# Reworking a helical minibinder against a Parabacteroides sensory transduction regulator

The starting design was a 68-residue minibinder that laid two helices against a sensory transduction regulator from Parabacteroides, possibly just one domain of that protein. Every structure and binding change here was computed, not measured.

Target: MCYIMKTIQLTINEALQNAGFRFVHDQESEVFYFTMQEGNVEYTMMLGYDEEQSLIRCFSRIPVNVPEHKVIDILTAINIFNSKELFGTMFLNEERNTLFVRTYANVDDGAINEAVIWGLIQPCMQMMKNYYVPIMKIIYSEMIISN

Starting binder: SSEEEKEAAKQARKHLKAIRKEFKELVKLEEKLESKELKDEVDEALADLAYVAQKLVDFLKAYDKSQQ

Predicted starting complex, target first:
């Protein structure tokens, strides 16, 4: 019976192991943590699961600190970026100083596989690649940088 | 220990300012370029500078927290 349905937790663990990632699994918070790299830039990835709700969420934390006087400019820019993205969403945290990209999936029992996991990770990676420099241009310059 | 850490924080702030200045200068250089290939090379340098600056910001945050 147990091996007929693979849990979200087991699927994430196998996907990360098969890809050769080093990761930390916090069972209490139900999150896997690992690092991704774009060029020389490292950033944290988080895969959160909820077996009861059949939910997976993937977050990438963008390595940036948003100063208070740039918050409005950043909010304006990420609204534009989000309007171009079909799946991933970029957002500021509650304190408005840290940026994340989020994807999520609702999965039915027994239908989860490694491809679902990579389908959540890849858009987070692509948005990090596309938007990191544009974001930093806004933070360090006098002008808002669009597209 | 404490005095050396205080001096390190002062130097980190100084270097952070210098990196942000160089970032802005590279943005100006990039705006003059027409070649996508050359712009992409500058973008890689900008990403590297931004990431180093962020590491200095992280260090300064940790230092400030240690003083509370």
């Amino acid at each position: 019976m147990c091996y007929i349905m693979k849990t979200i937790q087991l699927t994430i663990n196998e996907a990360l192991q098969n890809a050769g990632f080093r990761f930390v699994h916090d069972q209490e918070s139900e999150v896997f943590y690992f690092t991704m790299q774009e060029g020389n830039v490292e950033y944290t990835m988080m895969l959160g699961y909820d077996e009861e709700q059949s939910l997976i969420r993937c977050f990438s934390r963008i390595p940036v600190n948003v100063p208070e006087h740039k918050v409005i400019d950043i909010l304006t820019a990420i609204n534009i970026f989000n309007s171009k993205e079909l799946f991933g969403t970029m957002f500021l945290n509650e304190e408005r100083n840290t940026l994340f990209v989020r994807t999520y999936a609702n999965v039915d029992d027994g239908a989860i596989n490694e491809a679902v996991i990579w389908g959540l990770i890849q858009p987070c990676m692509q948005m990090m690649k596309n938007y990191y420099v544009p974001i930093m241009k806004i933070i360090y310059s006098e002008m808002i940088i669009s597209n | 220990s404490s005095e050396e850490e205080k001096e390190a924080a002062k130097q980190a702030r100084k270097h952070l300012k210098a990196i942000r200045k160089e970032f802005k200068e590279l943005v100006k250089l990039e705006e003059k370029l027409e070649s996508k290939e050359l712009k992409d090379e500058v973008d890689e340098a900008l990403a590297d500078l931004a990431y180093v600056a962020q590491k200095l910001v992280d260090f300064l945050k940790a230092y400030d927290k240690s003083q509370q």

The binder's first helix leaned on the target's helical Met136, Lys137 and Tyr140. Its second ran past target Tyr132 and Val133 toward the region around target Asn40, Pro63 and Asn65. Below, residues belong to the binder unless marked as the target's, and the parent sequence is the best design up to that point.

## Phe23 to Lys, Tyr51 to Phe, Lys61 to Glu

Phe23 rested on target Met136, Lys137 and Tyr140, and Tyr51 on target Val41, Glu42 and Pro63. Lys61 hydrogen-bonded to target Asn65. This candidate was predicted to stick far worse than the parent sequence. It could not be placed reliably, perhaps because a charge had replaced the ring at 23.

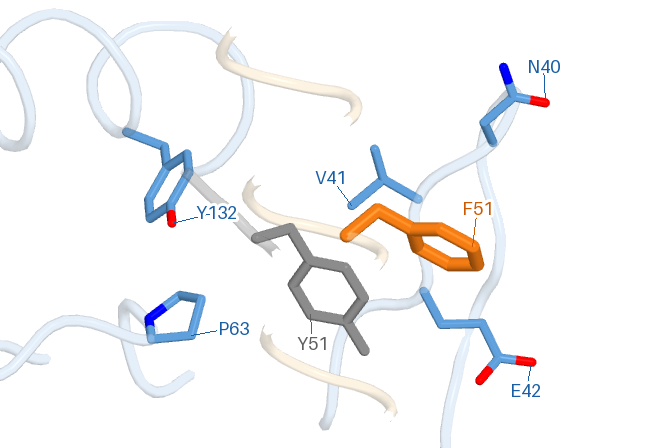
Tyr51 to Phe near target Val41, Glu42 and Pro63, with the old side chain gray, the new one orange and target residues blue. The close-ups each come from a single predicted structure, whose polar contacts are dashed; only those that persist from model to model count as bonds in the text.

## Lys24 to Tyr, Tyr51 to His, Lys61 to Asn

Lys24 lay against target Tyr140, Tyr51 against target Pro63 and its surroundings, and Lys61 reached target Asn65. Modelled affinity showed a steep decline. Tyr24 and Asn61 found no lasting partners. His51 hydrogen-bonded to the backbone of target Asn40 but left Pro63, suggesting that the smaller ring covered too little.

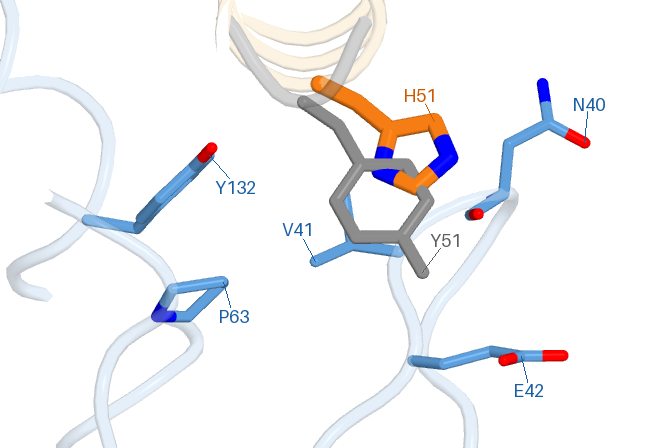
Tyr51 to His near target Asn40, Val41 and Pro63.

## Phe23 to Val, Leu46 to His, Ala47 to Leu

All three sat on the target helix, touching its Met136, Val133 and Tyr132 respectively. Predicted affinity went down sharply, and no dependable binding geometry emerged. Lost aromatic surface, added polarity and crowding were all possible causes.

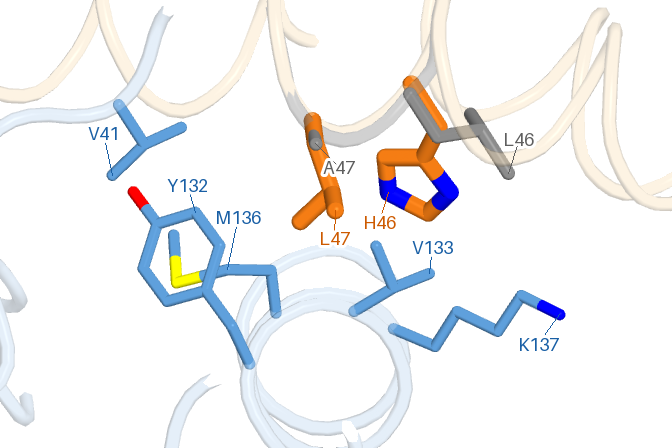
Ala47 to Leu and Leu46 to His, overlaid on the earlier pose, near target Tyr132 and Val133.

## Lys24 to Asp, Tyr51 to Ser, Lys61 to Arg

The original side chains met target Tyr140, Pro63 and Asn65, respectively. In the model, this candidate engaged much less tightly. Asp24 hydrogen-bonded to target Ser141 and Arg61 rested on target Asn65, but Ser51 only grazed the surface. The new contacts probably could not repay the missing ring.

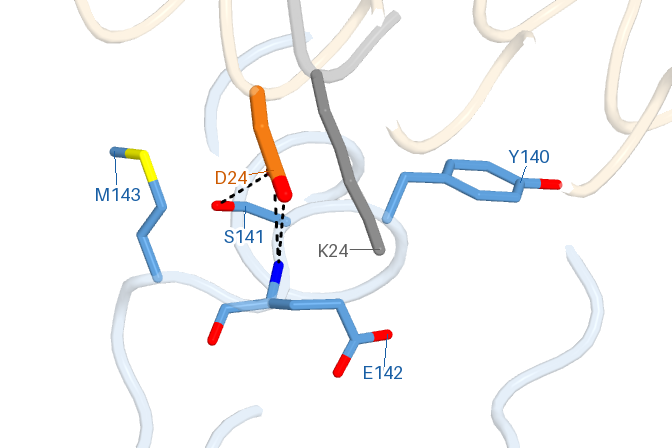
Lys24 to Asp near target Tyr140, Ser141, Glu142 and Met143.

## Lys24 to Arg, Ala50 to Gly, Gln54 to Asp

Lys24 touched target Tyr140, and Ala50 target Tyr132 and Met136. Gln54 lay on target Pro63 and Val64 and bonded to the Asn65 backbone. The candidate was predicted to be a better binder and became the parent sequence.

Arg24 formed a salt bridge with target Glu142. Asp54 kept the backbone bond and added another to target Asn65, which Asp58 now also reached. Glycine usually costs helix stability, but here it may have let the helix settle closer.

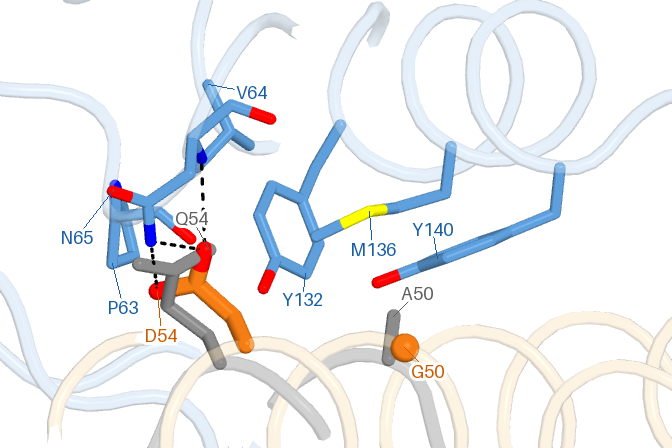
Gln54 to Asp and Ala50 to Gly near target Val64, Asn65, Tyr132 and Met136.

## Glu3 to Lys, Arg20 to Leu, Asp58 to Ser

Glu3 was off the interface, Arg20 leaned on target Tyr140, and Asp58 bonded to target Asn65. With these replacements, expected affinity was higher, and all three were carried forward.

Leu20 spread across target Tyr140, Met143 and Ile145, a greasy patch that plausibly suited leucine better. Ser58 kept the hydrogen bond, and Lys3 stayed clear. Arg24 traded its salt bridge for target Ser141 and the Met143 backbone.

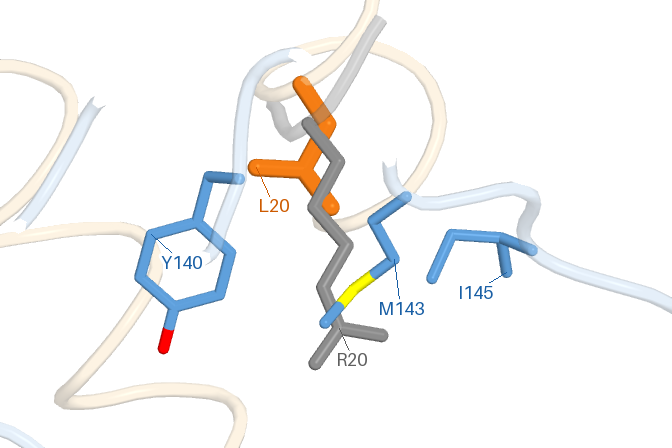
Arg20 to Leu near target Tyr140, Met143 and Ile145.

## Glu31 to Asp, Ser35 to Asp, Glu44 to Asp

None of these had a steady partner on the target. The candidate was predicted to stick about as well as the parent sequence, which was retained. The aspartates also stayed off the interface, which probably explained the tie.

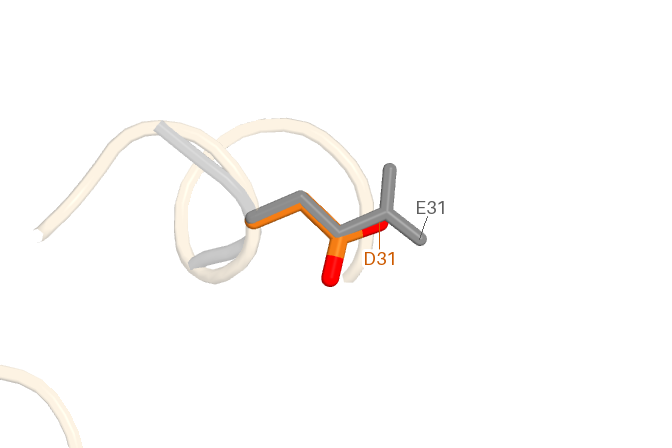
Glu31 to Asp, with no target residue near enough to draw.

## Lys17 to Arg, Asp48 to Gly, Lys61 to Glu

Lys17 touched target Ile145, while Asp48 and Lys61 bonded to target Asn40 and Asn65, respectively. The computed verdict was a decline. Arg17 gained a hydrogen bond to target Asn147, but Gly48 and Glu61 held nothing, and those losses may have outweighed it.

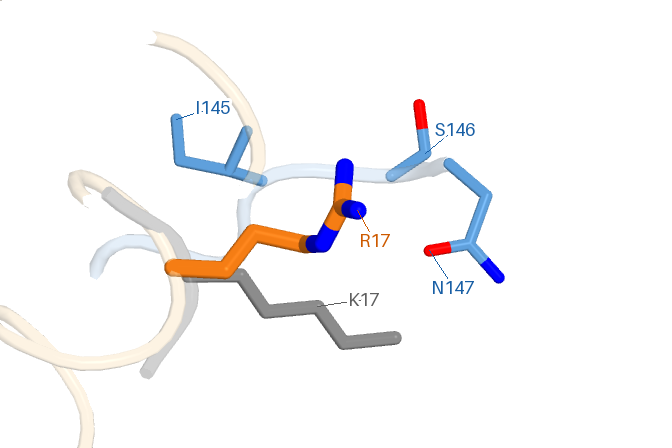
Lys17 to Arg near target Ile145, Ser146 and Asn147.

## Arg24 to Tyr, Asp48 to Glu, Asp54 to His

Arg24 held the target Met143 backbone and Asp48 held target Asn40. Asp54 by now bonded to both target Asn65 and Tyr140. Predicted affinity went down. Glu48 kept its partner, but Tyr24 merely rested on target Ile144, and His54 lost Tyr140 and the Asn65 backbone. The thinner hydrogen-bond network was a likely cause.

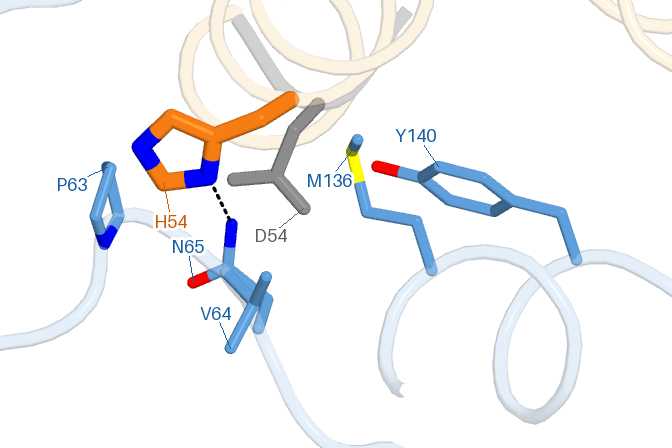
Asp54 to His near target Pro63, Val64, Asn65 and Tyr140.

## Asp48 to Glu, Tyr51 to Trp, Val57 to Ala

Asp48 bonded to target Asn40, Tyr51 covered target Val41 and Pro63, and Val57 touched target Asn65 and Tyr140. Modelled binding was far looser. Glu48 and Trp51 kept those partners, while Ala57 fell out of reach. That gap or tryptophan's bulk might have contributed, though the contacts hardly explained so large a drop.

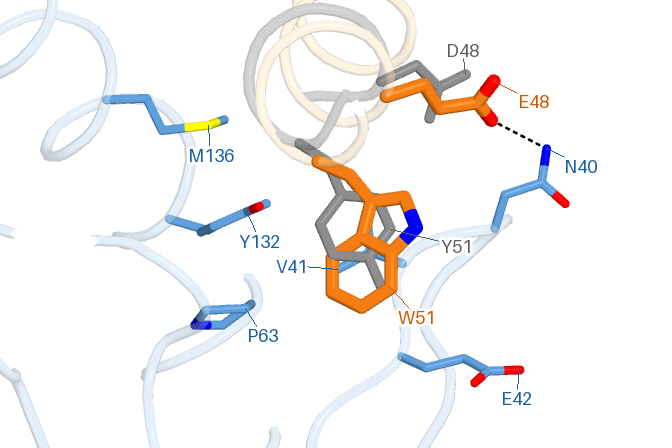
Tyr51 to Trp and Asp48 to Glu near target Asn40, Val41, Glu42 and Pro63.

## Phe23 to Ala, Leu46 to Ala, Gly50 to Ala

Phe23 spanned target Met136, Lys137, Tyr140 and Ser141, Leu46 covered target Val133, and Gly50 skimmed the same helix. This was predicted to be a far poorer binder, and its position was uncertain. The starting design had tolerated Ala50, so stripping two large hydrophobic side chains seemed the likelier cause.

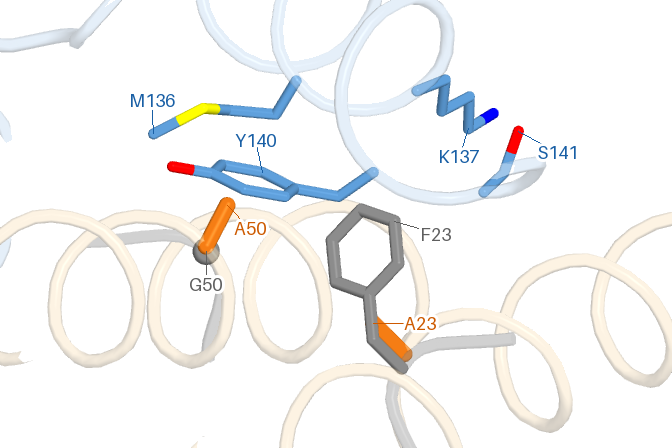
Phe23 to Ala and Gly50 to Ala, overlaid on the earlier pose, near target Met136, Lys137 and Tyr140.

## Glu7 to Lys, Lys17 to Arg, Ala45 to Lys

Only Lys17 had a steady contact, with target Ile145. Once these replacements were in, predicted affinity was higher, and the candidate became the parent sequence.

Arg17 again reached target Asn147, this time with Asp48 intact, although Lys61 lost its bond to target Asn65. Neither new lysine touched the target. The Asn147 bond or the added positive charge could have helped.

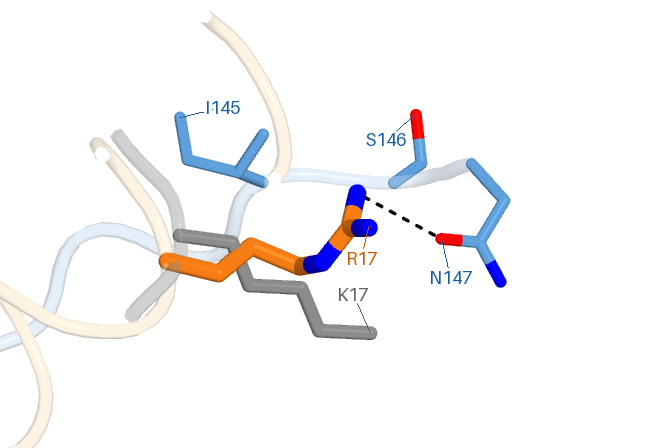
Lys17 to Arg beside target Ile145 and Asn147.

## Leu16 to Glu, Val27 to Pro, Ser58 to Arg

Leu16 rested on target Ile145, Val27 on target Lys137, and Ser58 bonded to target Asn65. The candidate was expected to stick far worse. Glu16 and Arg58 lost contact, and Pro27 only brushed its partner. Proline cannot donate a backbone hydrogen bond and may have distorted the first helix.

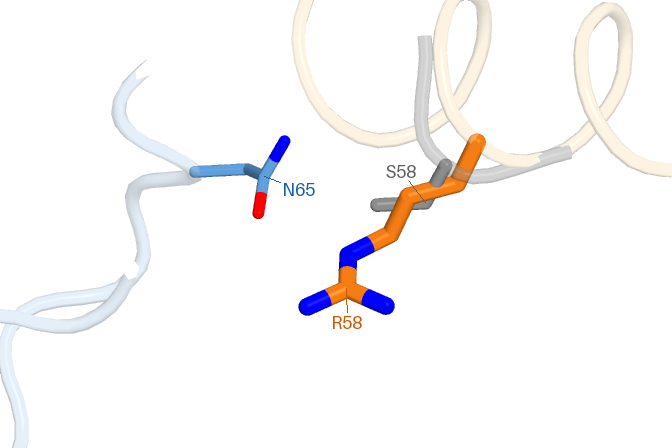
Ser58 to Arg near target Asn65.

## Leu20 to Trp, Val27 to Thr, Ala47 to Val

Leu20 filled the patch of target Tyr140, Met143 and Ile145, while Val27 met target Lys137 and Ala47 target Tyr132. The prediction was a large decline. Thr27 and Val47 kept their partners, but Trp20 and Leu16 both lost target Ile145, and Arg17 lost target Asn147. The bulky indole may have displaced that target loop.

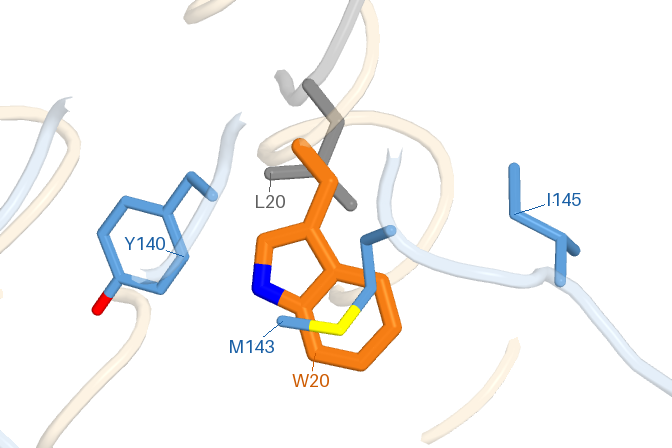
Leu20 to Trp near target Tyr140, Met143 and Ile145.

## Arg17 to Tyr, Asp43 to Gln, Gly50 to Val

Arg17 held target Ile145 and Asn147, Asp43 lay on target Val133, and Gly50 lightly touched the target helix. Predicted affinity fell steeply. Tyr17 dropped the Asn147 bond, while Gln43 kept its contact. Val50 pressed on target Tyr132 and Met136, possibly propping the surfaces apart, since Asp54 no longer lay against target Tyr140.

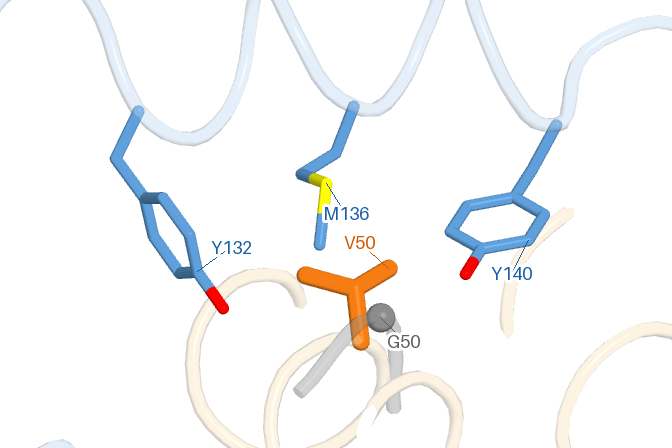
Gly50 to Val near target Tyr132, Met136 and Tyr140.

## Arg17 to Lys, Glu25 to Lys, Lys61 to Glu

Arg17 bonded to target Asn147, Glu25 had no partner, and Lys61 only grazed target Asn65. Modelled binding was about as tight as before, so the parent sequence stayed. Lys17 retained only target Ile145, and the other two made no steady contact. Neither the Asn147 bond nor Lys61 appeared essential.

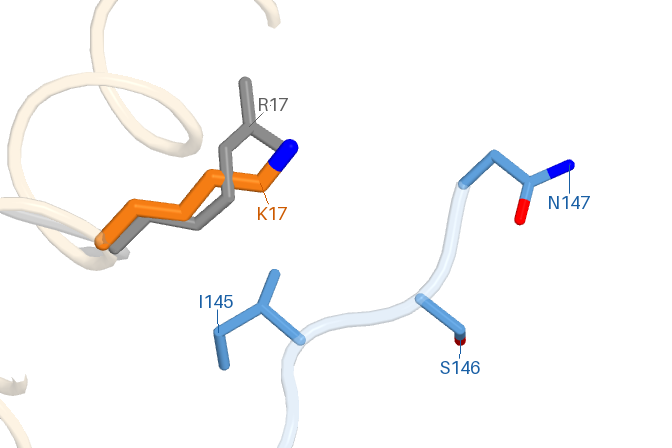
Arg17 to Lys near target Ile145, Ser146 and Asn147.

## Arg13 to Met, Val27 to Ser, Asp54 to Thr

Arg13 brushed target Ile145, Val27 rested on target Lys137, and Asp54 linked target Asn65 and Tyr140. The candidate was predicted to be a poorer binder. Met13 settled onto target Ile145, but Ser27 nearly lost contact. Thr54 kept Tyr140 with fewer bonds to Asn65, suggesting that aspartate fitted that loop better.

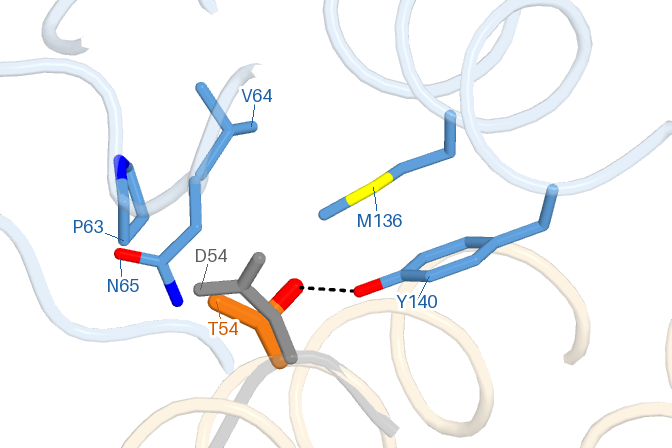
Asp54 to Thr near target Val64, Asn65 and Tyr140.

## Arg24 to Tyr, Gly50 to Ile, Lys61 to Met

Arg24 engaged target Ser141 and the Met143 backbone, while Gly50 and Lys61 made only glancing contacts. Expected affinity was much lower, and no trustworthy complex was obtained. Isoleucine probably crowded position 50, though losing Arg24 could also have mattered.

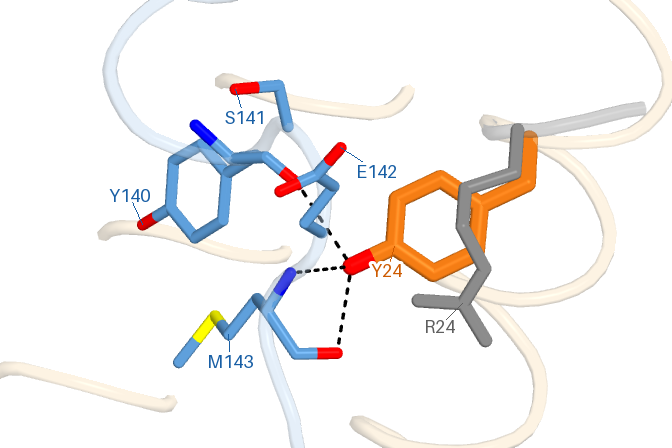
Arg24 to Tyr near target Tyr140, Ser141, Glu142 and Met143.

## The final design

The best design was the one that introduced Lys7, Arg17 and Lys45, on top of Lys3, Leu20, Arg24, Gly50, Asp54 and Ser58. It was predicted to bind far better than the start, with a confidently modelled interface.

Final binder: SSKEEKKAAKQARKHLRAILKEFRELVKLEEKLESKELKDEVDEKLADLGYVADKLVSFLKAYDKSQQ

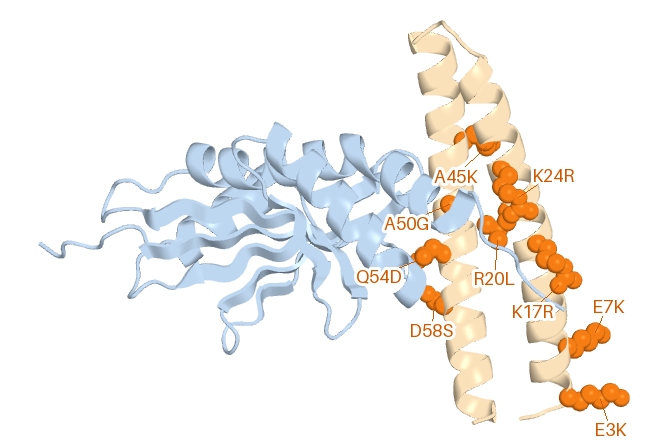
The final complex, with the target pale blue, the binder pale orange and side chains that differ from the start as orange spheres.

## What this target wants

Replacements always came in threes, so preferences at single positions remain inferences. The predictions favored hydrophobic cover on the target helix from Phe23, Val27, Leu46, Ala47 and Val57, with minimal bulk at position 50. They favored leucines at 16 and 20 against target Ile145, and Tyr51 over target Val41 and Pro63. Every candidate that changed Phe23 or Tyr51 was predicted to bind far worse.

Among polar contacts, the predictions favored Asp54 and Ser58 at target Asn65, Asp48 at target Asn40, and Arg24 at the target Met143 backbone. Glu30 paired with target Lys137 in both the starting and final designs but was never varied. Arginine or lysine served at 17, and position 61 looked dispensable in the final design. The predictions argued against branched side chains at 50, tryptophan at 20, proline within the first helix, and small or charged residues at the main hydrophobic contacts.